# Nanobody mutations at the interface with a Flavobacteriales GOLD domain-containing protein

The target is a GOLD domain-containing protein from Flavobacteriales.

Target sequence: MKSLLKISLAAIIFGISFTSCKDDDDYQTIESVDKVKIDSVKIVNDTMDVFSVQSIRTYSTYSSGCKGFYGYDYVHLSDLERDITAYQFTTNGPCTQAIYTGANQINFRPQKVGTYTFKFWNGDNSWITKTIVVE

Starting nanobody sequence: EVQLVESGGGVVQPGGSLRLSCAASGFTSSIDILYWYRQAAGIERELIATIDSDGDTRYVDSVKGRFTISRDNSENTMYLQMNSLRAEDTGLYYCARRELLLNPQQYWGQGTLVTVSS

The predicted pose of the binder on its target:
């Protein structure tokens, strides 16, 4: 039940400033959403108490200013297994050509004790594995 | 109106096979994640398989090697091929769809019943 409602941050309202005039060519909209690899993962503590909270931070690289973080798909494969895939949006141009790194986070609040295994999609059937021991 | 309709459920004996279908209509985007869930009597609904728009799949351990999720985008239909069925596979099977572009929320079908009994 809880796992089905995991993306409040994915509903990013167009935060891009639009000109209001239809005569203007600088209007931007989201054209697509696709997977973006997670380059690295930061976990503050690899051991924590049940019912406590920590943030798991992921980092992804975006190839232009038209791309940004859209959201996660956070999948419970079992009681103690989590698979995470990140998604990026792409807007229509014009865009800066600058490559940039973005950071985003998942708040983890375990309800059961045990060793949790997290897998983060790192492109091309590759996954970064992290564990957190919940006591 | 968006709809997901499951079909293909039924009664089978242990070791048998079923193929479930999930027909989607009313969606305006092809960028999505599709899921199969199941719910046995008295327990919470559990995810069993997922397939994204690139065709990448993931399965829970209890079905790996026995179930295959697939999709046919030209027919807006997702499938679950279930082989080597066991009594423990009995339950109500739901498809779900998370549309990633315009309406990033998860939609559910009504479910199709699978009964595995000897």
């Amino acid at each position: 039940m809880k796992s089905l409602l995991k993306i409040s941050l994915a509903a990013i309202i167009f935060g891009i400033s639009f000109t209001s005039c239809k005569d203007d060519d600088d209007y931007q909209t989201i054209e697509s959403v696709d997977k973006v690899k997670i380059d690295s993962v930061k976990i503050v503590n690899d051991t924590m108490d049940v019912f406590s909270v920590q943030s798991i931070r992921t980092y992804s690289t975006y190839s232009s200013g038209c791309k940004g973080f859209y959201g996660y798909d956070y999948v419970h494969l079992s009681d103690l297994e989590r698979d995470i895939t990140a998604y990026q949006f792409t807007t229509n141009g014009p865009c800066t050509q600058a490559i940039y790194t973005g950071a985003n986070q998942i708040n983890f609040r375990p309800q059961k004790v045990g060793t949790y295994t997290f897998k983060f999609w790192n492109g091309d059937n590759s996954w970064i594995t992290k564990t957190i021991v919940v006591e | 109106e968006v709809q997901l309709v499951e079909s293909g459920g039924g009664v089978v004996q242990p070791g048998g096979s079923l193929r479930l279908s999930c027909a989607a209509s009313g969606f305006t985007s092809s960028i999505d994640i599709l899921y199969w869930y199941r719910q046995a009597a008295g327990i919470e609904r559990e995810l069993i398989a997922t397939i994204d728009s690139d065709g990448d799949t993931r399965y829970v351990d209890s079905v790996k090697g026995r179930f295959t999720i697939s999709r046919d985008n030209s027919e807006n239909t997702m499938y679950l091929q279930m082989n080597s069925l066991r009594a423990e596979d009995t339950g109500l099977y739901y498809c779900a769809r998370r549309e990633l572009l315009l309406n990033p929320q998860q939609y559910w079908g009504q479910g199709t019943l699978v009964t595995v009994s000897s």

Every structure and effect reported here comes from a computed model of the interface, not from measurement.

## L100V + Q106Y

The CDR3 pair L100V + Q106Y is predicted to be deleterious relative to the starting baseline. Binder L100 lies against target V33 and Y87 and hydrogen-bonds through its backbone to target Y70, while binder Q106 has no consistent partner. The candidate cannot be placed reliably on the target, and the two effects cannot be separated.

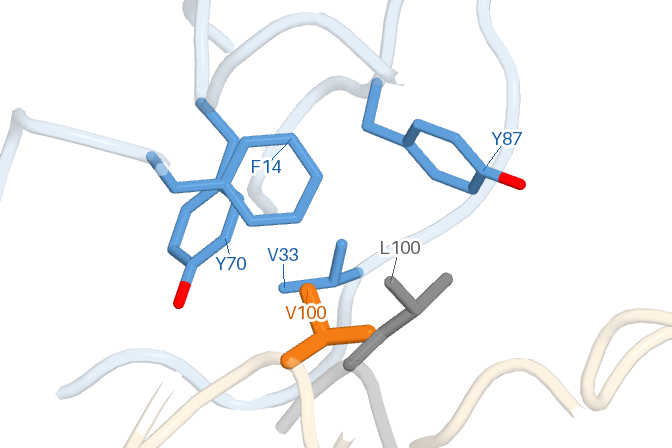
L100V beside target V33, Y70 and Y87, with the old side chain gray, the new one orange and target residues blue. These views use one predicted model apiece and draw its polar contacts as dashes; the discussion ignores those that don't recur across predictions.

## L100I

L100I scores below the baseline. Isoleucine keeps leucine's size and hydrophobicity, yet the binding mode becomes uncertain. Like valine, it branches next to the backbone, which may fit poorly against target V33 and Y87.

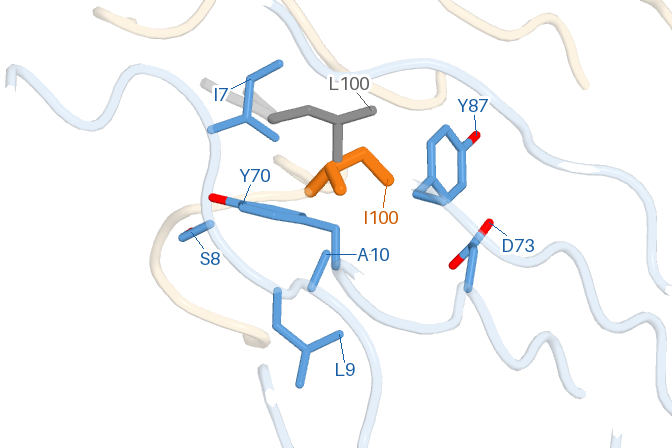
L100I with target Y70, D73 and Y87.

## P104D

P104D, in CDR3, is predicted to be strongly beneficial and enters the baseline. Proline only grazes target Y70, whereas aspartate packs against it. Removing the proline ring may let the loop settle against this tyrosine, although the new charge could also contribute.

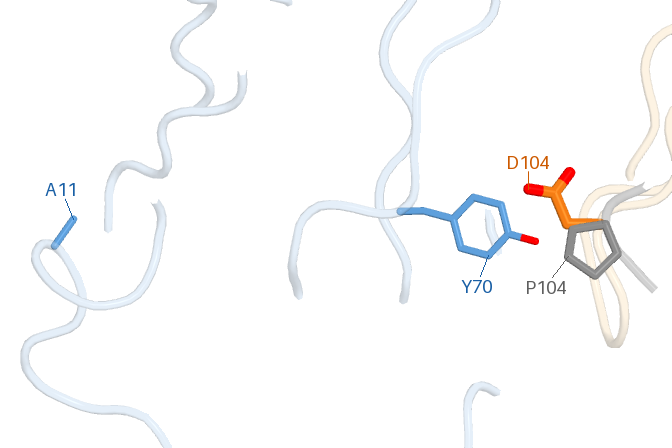
P104D with target A11 and Y70.

## L101P

L101P is predicted to be very harmful. The CDR3 leucine rests on target I30 and S32, and no dependable pose emerges with proline. The substitution plausibly costs both nonpolar contact and the backbone shape needed beside binder L100.

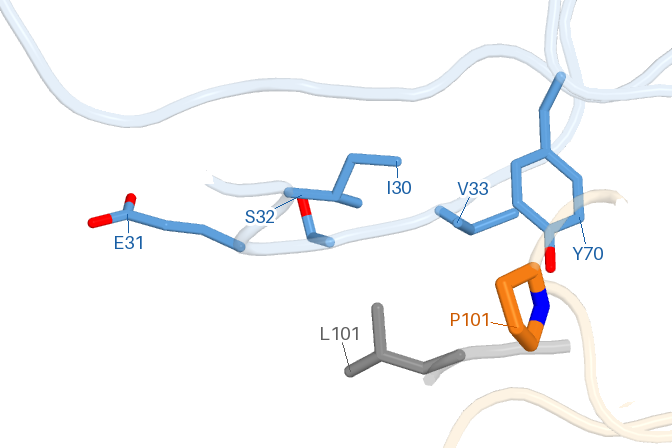
L101P overlaid on the earlier design's pose, with target I30, S32 and V33.

## Y59F + R98S

Together, Y59F + R98S score far below the baseline. Binder Y59, in CDR2, only brushes target L77, but R98, in CDR3, hydrogen-bonds to the backbone of target Y72 and forms a salt bridge with target D73. The candidate has no reliable placement. Losing the arginine is the likelier cause, though the pair does not isolate it.

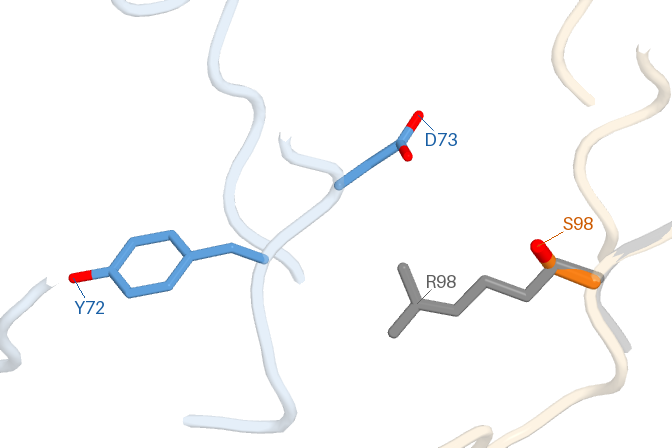
R98S overlaid on the earlier design's pose, with target Y72 and D73.

## R98K

The predicted effect of R98K is deleterious. Lysine keeps the salt bridge to target D73 but loses the hydrogen bond to the Y72 backbone. Nearby, the backbone bond to target Y70 passes from binder L100 to L101, and binder D104 gains a hydrogen bond to the same tyrosine. Positive charge alone thus seems insufficient, perhaps because arginine's branched head can serve two partners at once.

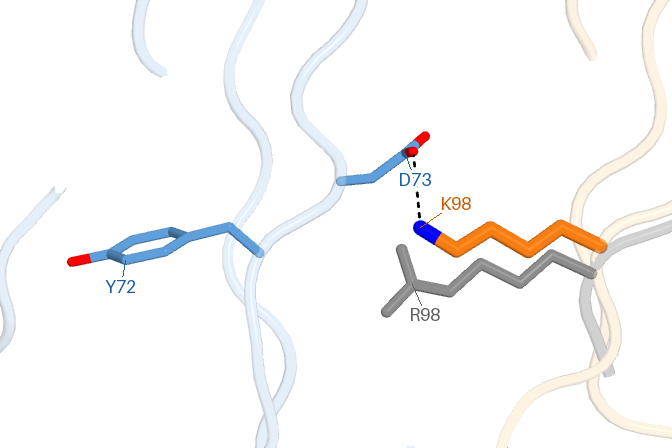
R98K with target Y72 and D73.

## S53T

S53T, in CDR2, scores above the baseline and is carried forward. Serine makes no lasting contact, whereas threonine packs against target Y87. The pose also shifts, bringing binder D52 against target K35. The added methyl group probably fills a small space beside the aromatic ring.

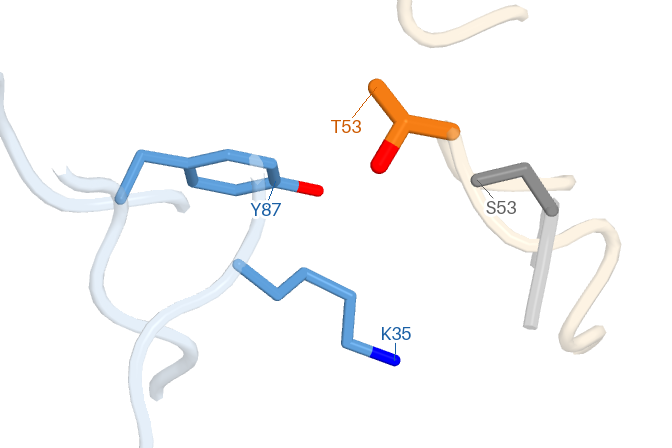
S53T with target K35 and Y87.

## L100I + D104L

L100I + D104L is predicted to be highly deleterious. In the baseline, binder L100 contacts target V33, Y70 and Y87, and binder D104 also leans on Y70. The candidate's pose is too uncertain to assign contacts. Since L100I is already unfavorable alone in the starting design, the share due to D104L is unclear.

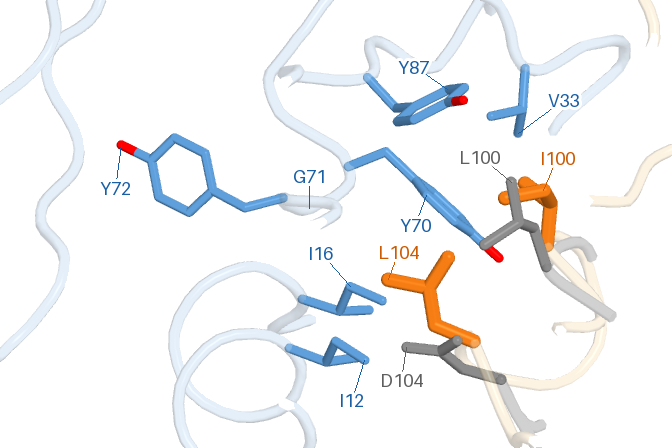
L100I + D104L with target V33, Y70, Y72 and Y87.

## R58Q

With R58Q, the candidate scores far below the baseline. The CDR2 arginine packs against target D83 and W127 and forms a salt bridge with D83, while neutral glutamine retains only the W127 contact. Binder D52 and D54 also lose their packing against target K35, as does binder T53 against target Y87. The salt bridge may therefore help seat the whole loop.

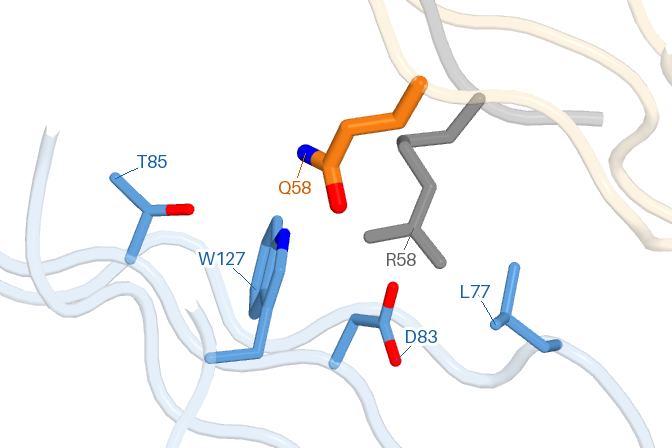
R58Q with target L77, D83, T85 and W127.

## I31N + L102P

I31N + L102P is predicted to be helpful, and both mutations join the baseline. In CDR1, position 31 trades packing against target V33 for a hydrogen bond to that residue's backbone. CDR3 position 102 has no stable target contact before or after, but its neighbor L101 now reaches V33. This candidate alone cannot show which mutation matters.

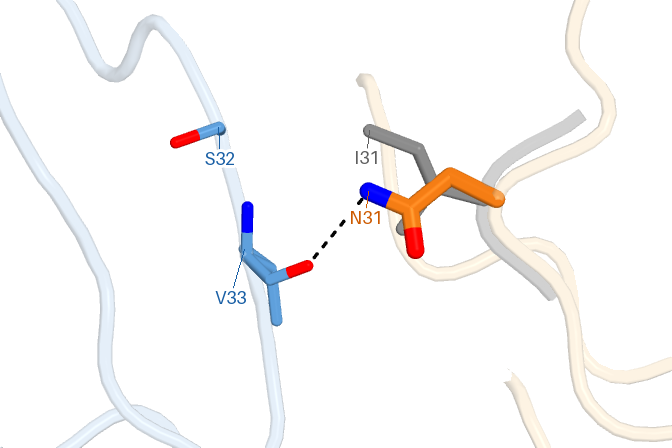
I31N with target S32 and V33.

## N31I

The reversion N31I is predicted to be neutral, so the baseline keeps N31. Packing against target V33 replaces the backbone hydrogen bond, and the two interactions appear interchangeable. Because binder P102 is still present, the preceding gain probably comes from L102P. Proline there may stiffen CDR3 in a useful shape without touching the target.

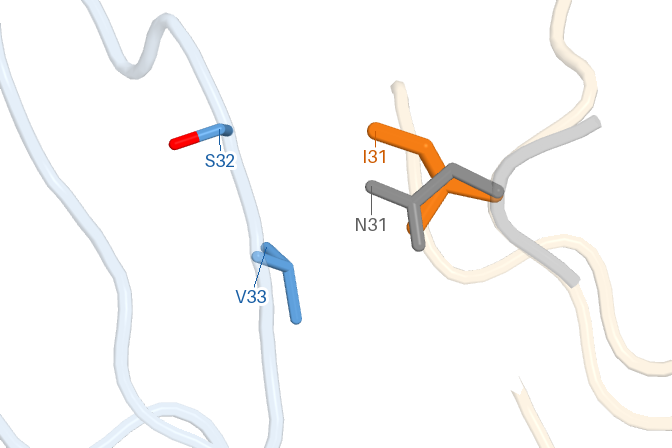
N31I with target S32 and V33.

## D54Y + L101Q

A strongly harmful effect is predicted for D54Y + L101Q. Tyrosine at CDR2 position 54 still packs against target K35 and adds a hydrogen bond to its backbone, but forfeits the salt bridge. Binder Q101 keeps contact with target S32 and V33 while losing I30. Binder D52 and T53 also stop packing against target K35 and Y87, respectively. Lost charge pairing, lost hydrophobic contact or both could be responsible.

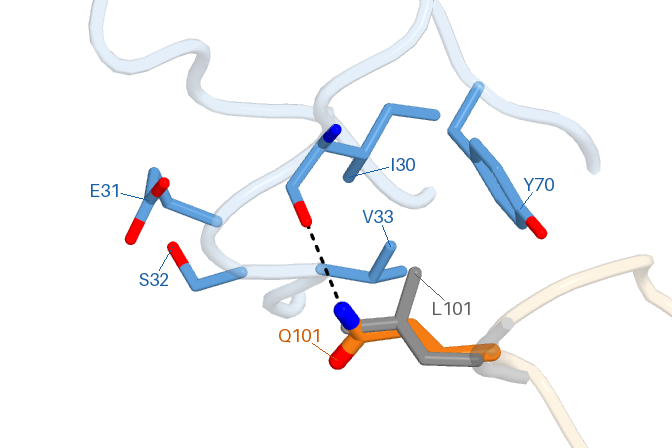
L101Q with target I30, S32 and V33.

## R98E

R98E scores far below the baseline, in which the arginine donates a hydrogen bond to the backbone of target Y72. No trustworthy pose is found with glutamate. It cannot donate that bond, and its negative charge probably repels target D73.

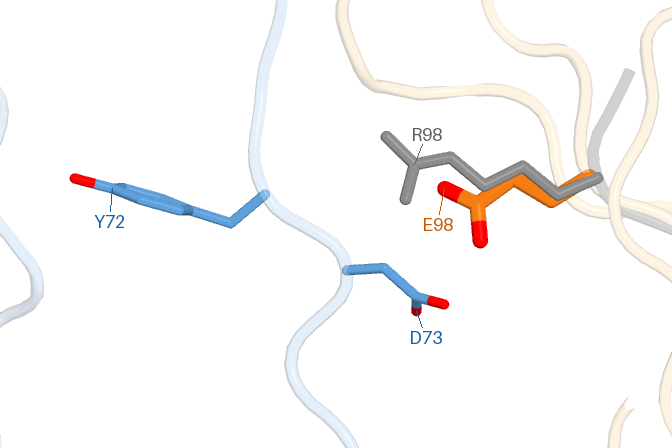
R98E overlaid on the earlier design's pose, with target Y72 and D73.

## D104R

D104R is predicted to be harmful. Arginine maintains packing against target Y70 and adds a hydrogen bond to its backbone, but binder L100 no longer packs against that tyrosine. The longer, oppositely charged side chain may disturb a neighboring contact worth more than the new bond.

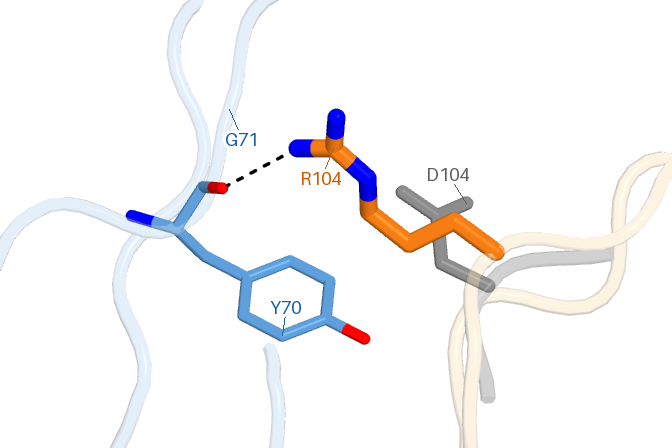
D104R with target Y70 and G71.

## T53W

The T53W candidate scores far below the baseline. Tryptophan reaches target V33 as well as Y87, but binder D52 and D54 stop packing against target K35, and D54 loses its salt bridge. The bulky ring seems to push CDR2 away from the lysine, suggesting room here for threonine but not for a much larger residue.

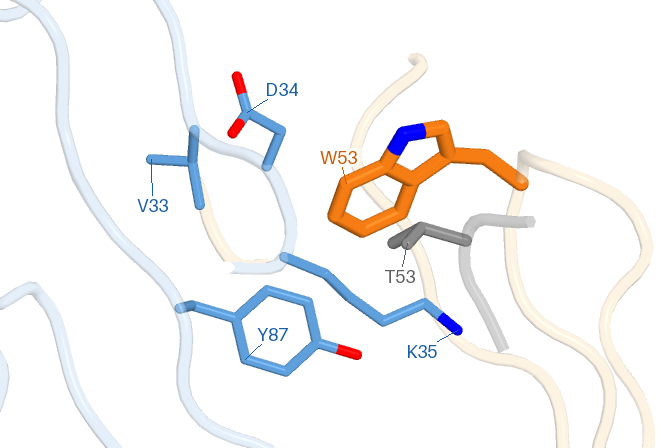
T53W with target V33, K35 and Y87.

## R58Q in the N31 and P102 background

On the updated baseline, R58Q is again predicted to be deleterious, though less severely. Glutamine now touches target D83, but both the salt bridge and the packing against target W127 disappear. The salt bridge is lost in both backgrounds, which supports a need for positive charge here.

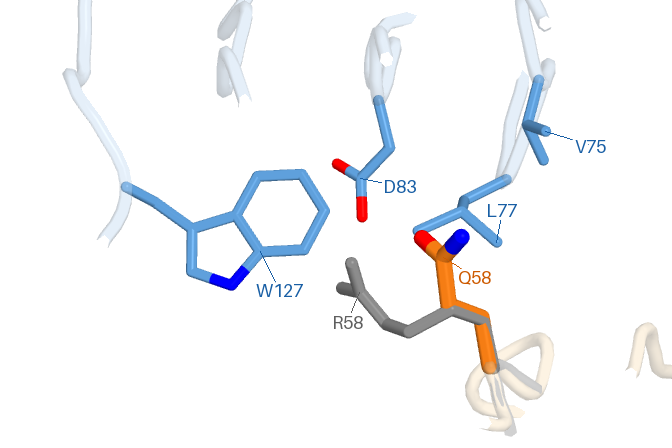
R58Q with target V75, L77, D83 and W127.

## Final design: I31N + S53T + L102P + P104D

The best design carries these four mutations, scores far above the starting nanobody and has a confidently predicted interface.

Final sequence: EVQLVESGGGVVQPGGSLRLSCAASGFTSSNDILYWYRQAAGIERELIATIDTDGDTRYVDSVKGRFTISRDNSENTMYLQMNSLRAEDTGLYYCARRELLPNDQQYWGQGTLVTVSS

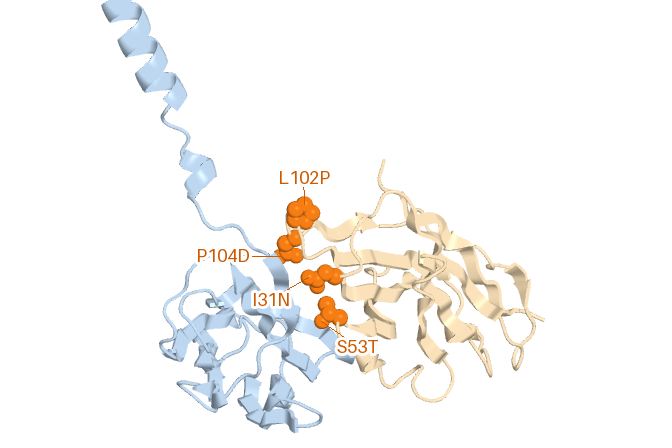
The whole final complex, with the target pale blue, the binder pale orange and side chains that differ from the start as orange spheres.

Against this surface, built mostly from strands, the predictions favor a hydrophobic CDR3 segment supported by specific polar contacts. Binder L100 covers target V33, Y70 and Y87, and binder L101 covers target I30, S32 and V33. Arginine is preferred at binder position 98, where it bonds to the target Y72 backbone, and aspartate at 104, against target Y70. Proline at binder position 102 appears to help indirectly, while position 31 accepts asparagine or isoleucine.

In CDR2, the predictions favor complementary charges and modest bulk: acidic D52, D54 and D56 around target K35, R58 against target D83 and W127, and T53 beside target Y87. Binder I33 and Y35 also contact target D73, and framework L47 and V60 meet target V75 and L77, but these positions remain untested.

The changes to avoid, by these predictions, are branching next to the backbone at binder position 100, proline at 101, a large aromatic at 53, arginine or proline at 104, and the tested replacements of R58 and R98. An added hydrogen bond or contact does not appear to pay when neighboring residues lose their fit.